Q: What is the target?

A: It is an AsnC family transcriptional regulator from Paracoccaceae, possibly just one domain of it. The site in question is a strand near its C-terminus, with neighbouring strand, helix and loop residues.

Q: Here is the target sequence: MRCVFVQFRCQPGKTYEVADAIYDREVVSELYSTSGDFDLIAKVYIPEGEDVGHFLTKRLFDIPGISRTVTTMTFRAF

And here is the starting minibinder, 71 residues long: GRMVANLTPKQRLNAESEIKQFMREMAEKYGDGVDVDVFLKIDKDGYAVVTVNFADEYKDDVERLIRLLLQ

Folding the sequences together gives this model.
């Protein structure tokens, strides 16, 4: 399992609905509200051998109310 | 130093594996703790940005990675 960080911008008034849906998909270890250009940040589990973009599209990005996402992968753990 | 590459969805498909290979090669060549950090950020449409922060002695290695990612 790898973990990546996904930031979500939600349509106005949709953040709680989106957060509930994200949580219900059972692929996040942590989910927080944020300020700035994005409304939510999640730490998401990615199975080894799966393409990150394909996995996230399949498991998360079909949730209604998401307007933008940015997924960050890092290549060094300290 | 710092370099940034903007990737199309096609270029992005191989980026994770290419970056992992690069980091392994850097550790083999220079030892653990090489001062090179790579971030890959992917939007929901599949476009990506690679950001590399590096000590200047590794500039040529990082340039080679960037050229590979943009093929």
């Amino acid at each position: 399992m790898r973990c990546v960080f996904v930031q979500f911008r939600c349509q106005p008034g949709k953040t709680y609905e989106v957060a509930d849906a994200i949580y219900d998909r059972e692929v996040v270890s942590e989910l927080y509200s944020t300020s700035g250009d994005f409304d939510l940040i999640a730490k998401v589990y990615i199975p080894e051998g799966e393409d990150v973009g394909h996995f996230l599209t399949k498991r998360l990005f079909d949730i209604p109310g998401i307007s933008r996402t940015v997924t960050t992968m890092t290549f060094r753990a300290f | 130093g710092r370099m940034v590459a903007n990737l199309t969805p096609k270029q992005r498909l191989n980026a994770e594996s290419e970056i992992k290979q690069f980091m392994r090669e850097m550790a083999e060549k220079y030892g653990d703790g090489v001062d090179v950090d790579v971030f890959l950020k992917i939007d929901k449409d599949g476009y990506a940005v690679v950001t590399v922060n590096f000590a200047d002695e590794y500039k040529d290695d990082v340039e080679r990675l960037i050229r590979l990612l943009l093929q």

How are its mutants judged?

A: Each is compared with the reference, the best design so far. All structures and binding effects come from computation, and none is measured.

Q: What does Ile42→Leu do in the binder's second strand?

A: The starting design has no reliable placement on the target, so Ile42 has no contacts to cite. Computed binding goes down. The mutant's placement is also uncertain, leaving the loss unexplained.

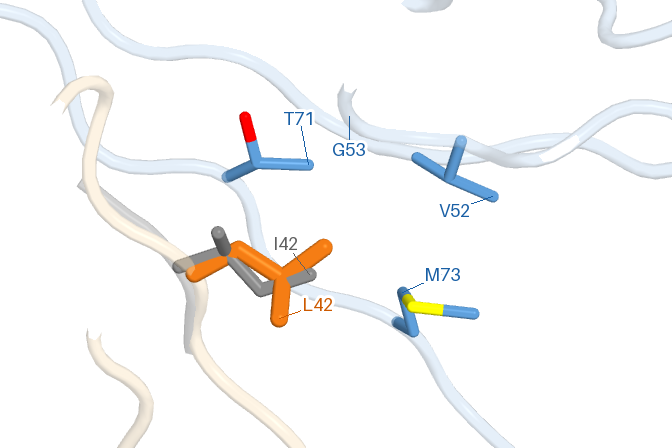
Ile42→Leu is shown near target Val52, Thr71 and Met73, with the old side chain gray, the new one orange and target residues blue. In every panel, a dashed line is a polar contact in that particular model; the description keeps to bonds found in a majority of the models.

Q: And Lys41→His, next door?

A: The partners of Lys41 are likewise unknown. Predicted binding is weaker, and there is no trustworthy complex to say why.

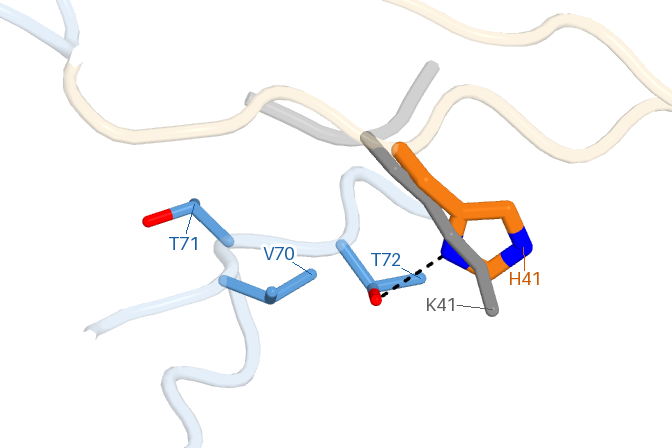
Lys41→His is shown with target Val70, Thr71 and Thr72.

Q: What about Arg12→Thr + Val34→Gln?

A: These sit in the binder's first helix and a loop, neither with assignable contacts. The pair is predicted to be deleterious. The pose stays unsettled, and the two effects cannot be separated here.

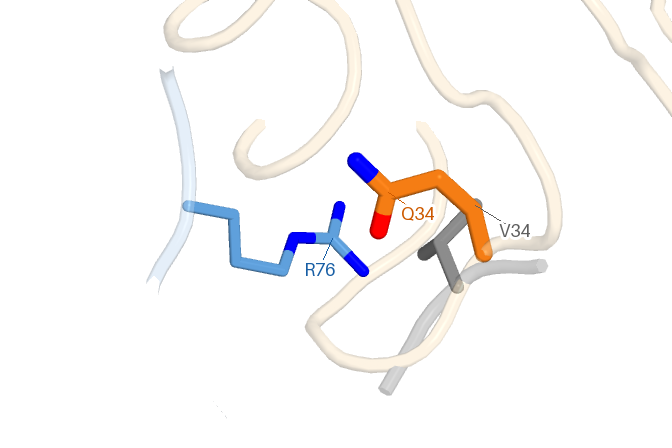
Val34→Gln is shown with target Arg76.

Q: How does Glu16→Asp fare?

A: Glu16 lies in the first helix, its contacts unresolved. Predicted affinity decreases. Aspartate keeps the charge on a shorter side chain, but without a dependable pose the loss cannot be traced to reach.

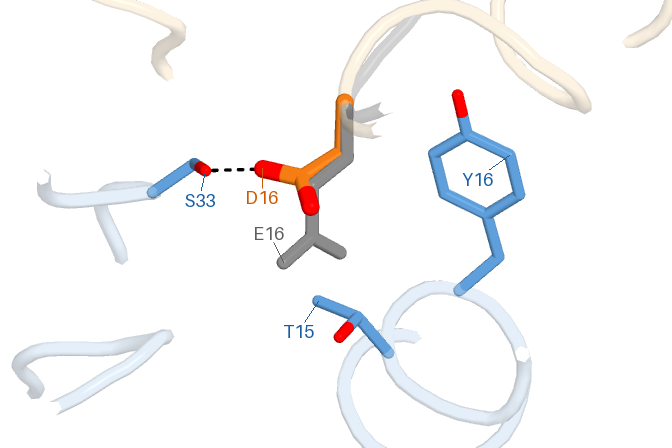
Glu16→Asp appears near target Thr15, Tyr16 and Ser33, with the old binder laid onto the new pose.

Q: And Lys20→Ile + Asp37→Glu?

A: Neither Lys20, in the first helix, nor Asp37, in the second strand, has definite partners. The combination is predicted to be roughly neutral. Its placement remains doubtful, and the starting design stays the reference.

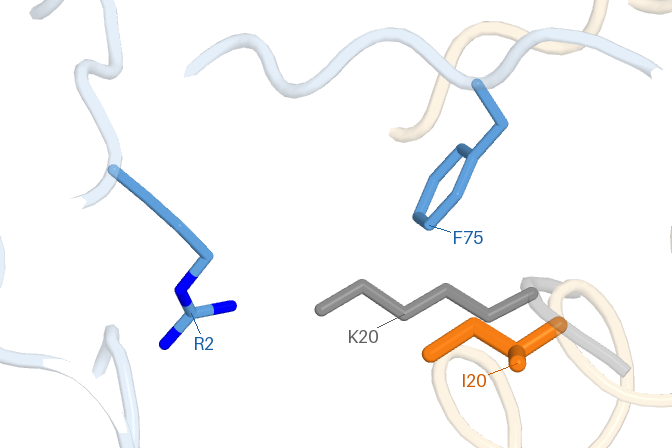
Lys20→Ile is shown with target Arg2 and Phe75.

Q: What happens with Lys44→Met?

A: Lys44 is in a binder loop, again without defined contacts. There is a large predicted gain, and this mutant becomes the reference. The binder now has a credible pose, with Met44 nestled against target Phe61, Ile66, Arg68 and Thr69. Methionine is flexible like lysine but uncharged, so it probably fits this partly hydrophobic patch without the cost of burying a charge.

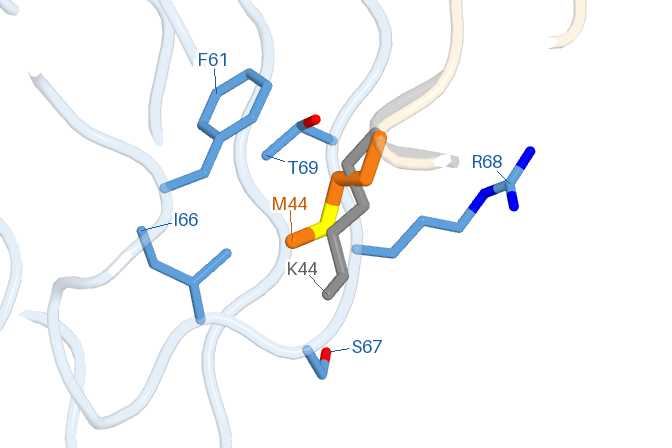
Lys44→Met is shown among target Phe61, Ile66, Arg68 and Thr69.

Q: With Met44 in place, what does Lys20→Arg + Asp37→Gln do?

A: Lys20 rests on target Phe75, close to the like charge of target Arg2, while Asp37 forms a salt bridge with target Arg76. Computed binding goes up, and both mutations join the reference.

Arg20 lies against Arg2 and Phe75, and Gln37 only grazes Phe75 and Arg76. Binder Val34 and Val36 lose backbone hydrogen bonds to Arg76, but Phe75 gains a contact with binder Met23 and a backbone hydrogen bond with binder Val38. Closer seating around Phe75 may outweigh the losses, though neither mutation can be credited alone.

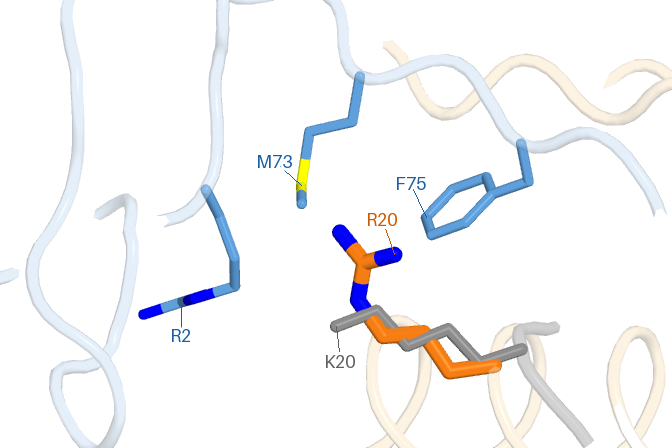
Lys20→Arg is shown with target Arg2, Met73 and Phe75.

Q: What about Glu16→Trp?

A: In the reference, Glu16 makes a salt bridge with target Arg2 and also lies against target Met73 and Phe75. Predicted binding is far weaker, and the binder can no longer be placed reliably. Tryptophan cannot supply the charge pairing, and its bulk may also crowd the site.

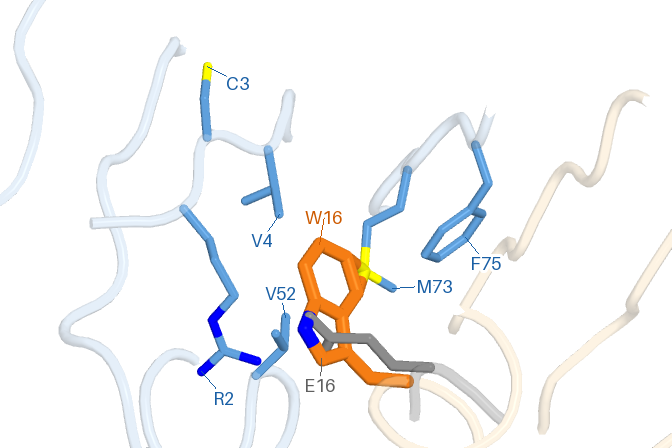
Glu16→Trp is shown with target Arg2, Val52, Met73 and Phe75.

Q: And Arg12→Thr on its own?

A: Arg12 pairs with the negative charge of target Asp51. The result is a predicted loss. Thr12 finds no lasting partner, and binder Arg20 loses its packing against target Arg2. A short, neutral side chain presumably cannot replace the salt bridge.

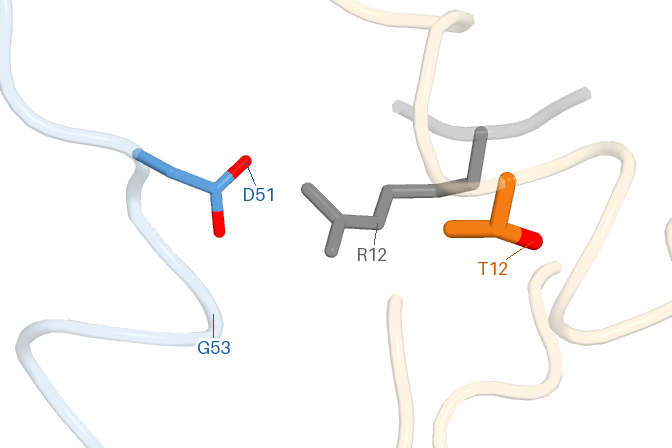
Arg12→Thr is shown with target Asp51 and Gly53.

Q: How does Ile42→Tyr compare?

A: Ile42 shares a backbone hydrogen bond with target Thr71. Predicted affinity decreases sharply. Tyr42 keeps that bond and adds packing against target Val52, Thr71 and Met73, while binder Gln37 reaches target Phe78. However, binder Met23 loses target Phe75, and binder Met44 loses target Ile66. The larger ring may make its own contacts at the cost of unseating others.

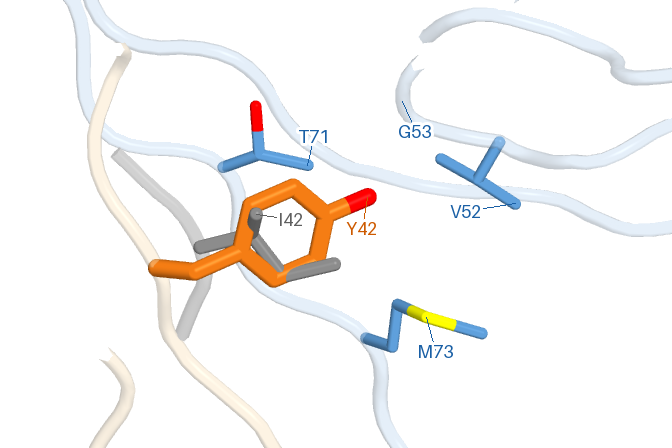
Ile42→Tyr is shown with target Val52, Gly53, Thr71 and Met73.

Q: What does Leu40→Ala do on the same strand?

A: Leu40 bonds to the backbone of target Met73 and leans on both Met73 and Phe75. Computed binding goes down. Ala40 retains those contacts and binder Ile42 now touches Met73, but binder Glu16 and Met23 both lose Phe75. Leucine's bulk probably helps organize the packing around that ring.

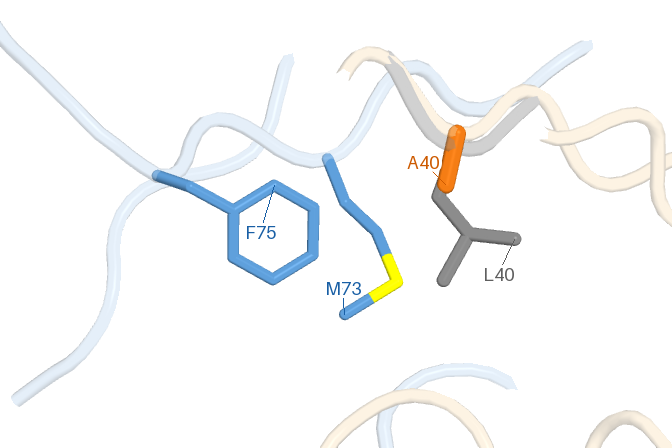
Leu40→Ala is shown with target Met73 and Phe75.

Q: And Leu13→Phe + Glu16→Ser in the first helix?

A: Leu13 only brushes target Asp51, whereas Glu16 has its salt bridge to target Arg2 and contacts with Met73 and Phe75. Together the mutations bring a large predicted loss. Phe13 still hardly meets Asp51. Ser16 hydrogen-bonds to Arg2 and touches Met73, but the salt bridge and Phe75 contact are gone. That is a plausible cause, although a cost from Phe13 cannot be excluded.

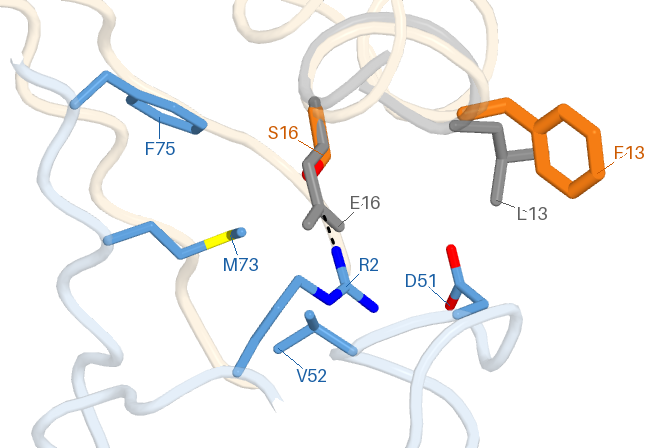
Leu13→Phe + Glu16→Ser is shown with target Arg2, Asp51, Met73 and Phe75.

Q: What about Phe39→Ile?

A: Phe39, in the second strand, sits against target Thr74. Predicted affinity increases, and the mutation is carried into the reference. Ile39 touches the same residue, so the contacts do not explain the gain. One possibility is that beta-branched isoleucine steadies the strand.

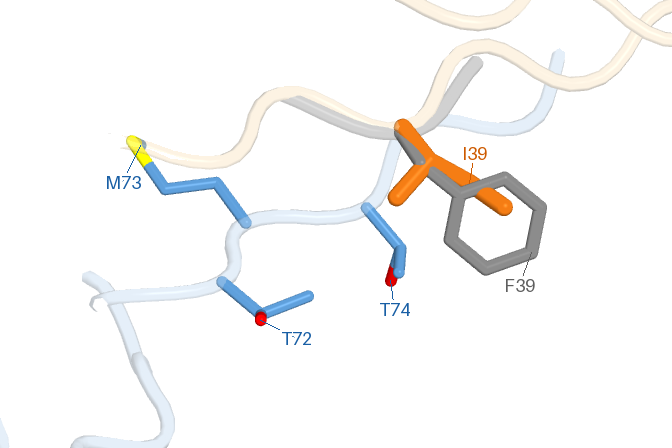
Phe39→Ile is shown with target Thr72, Met73 and Thr74.

Q: How does Glu16→Lys + Val38→Ile fare?

A: Glu16 still pairs with target Arg2 and touches Met73 and Phe75. Val38, in the second strand, meets Phe75 through packing and a backbone hydrogen bond. The pair is predicted to be strongly deleterious, and no dependable pose remains. Lysine probably turns attraction to Arg2 into repulsion, but the extra bulk at binder position 38 may contribute.

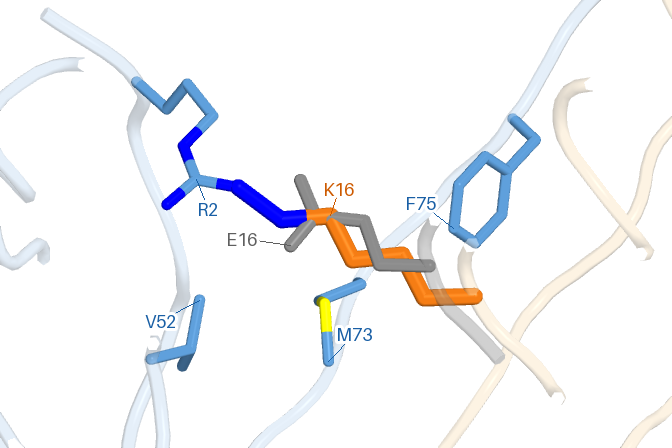
Glu16→Lys is shown with target Arg2, Val52, Met73 and Phe75.

Q: And Arg20→Ala?

A: Arg20 lies against target Phe75, with the positive charge of target Arg2 nearby. Computed binding goes down steeply. Ala20 scarcely reaches Phe75, and a new contact between binder Val34 and target Ala77 does not compensate. Covering the ring with a long side chain seems to matter more than relieving the charge repulsion.

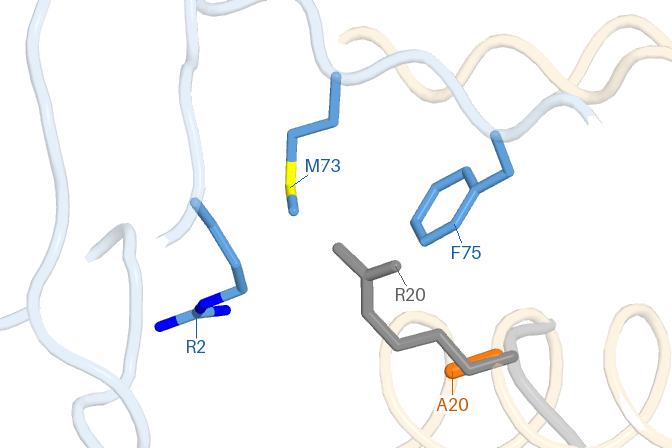
Arg20→Ala is shown with target Arg2, Met73 and Phe75.

Q: What happens with Ile42→Asn?

A: Ile42 has its backbone hydrogen bond to target Thr71. Predicted binding is much weaker. That bond survives, binder Asp43 gains a salt bridge with target Arg68, and binder Met44 gains a backbone bond with target Thr69. Yet Met44 loses target Ile66, binder Arg12 loses its bridge to target Asp51, and binder Glu16 loses packing against target Arg2.

Leucine and tyrosine also bring predicted losses here, so isoleucine's hydrophobic, beta-branched shape may help position the strand and helix together.

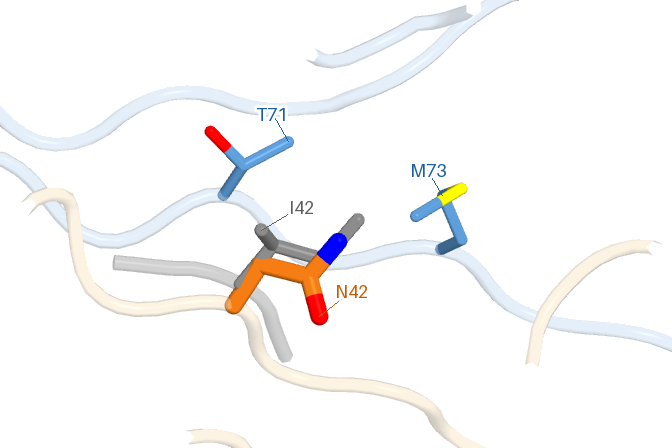
Ile42→Asn is shown with target Thr71 and Met73.

Q: Which design comes out best overall?

A: It carries Lys20→Arg + Asp37→Gln + Phe39→Ile + Lys44→Met. Its predicted binding is far stronger than the starting design's, and its interface is modelled with confidence.

Its sequence is: GRMVANLTPKQRLNAESEIRQFMREMAEKYGDGVDVQVILKIDMDGYAVVTVNFADEYKDDVERLIRLLLQ

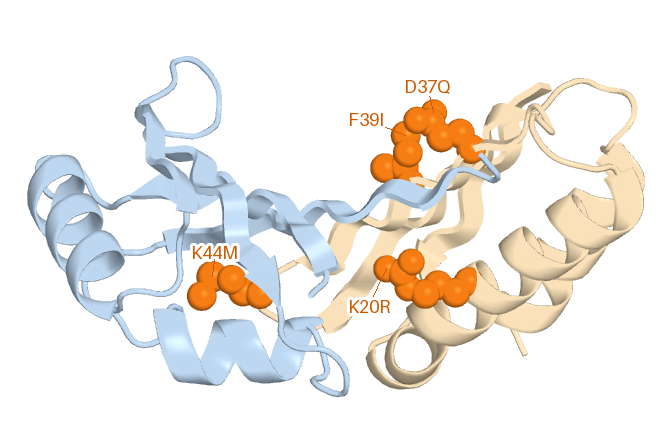
The whole final complex shows the target in pale blue and the binder in pale orange, with side chains that differ from the start as orange spheres.

Q: What does this target want from a binder?

A: The predictions favor a strand paired with the target's own, with binder Val38, Leu40 and Ile42 bonding to the backbones of target Phe75, Met73 and Thr71. Along that strand they prefer isoleucine at 39 and 42, and leucine over alanine at 40. Just beyond it, uncharged Met44 against target Phe61 and Ile66 gives the clearest predicted gain.

On the binder's helix, they favor Arg12 opposite target Asp51 and Glu16 opposite target Arg2, while Ile19, Arg20 and Met23 gather around target Phe75. Binder Gln37 is supported only in combination with Arg20.

They disfavor lysine at binder position 44, short side chains at 12, 20 or 40, and every replacement tried for Glu16 or Ile42. Extra local contacts appear to be a poor trade when they loosen the packing around target Phe75 or Ile66.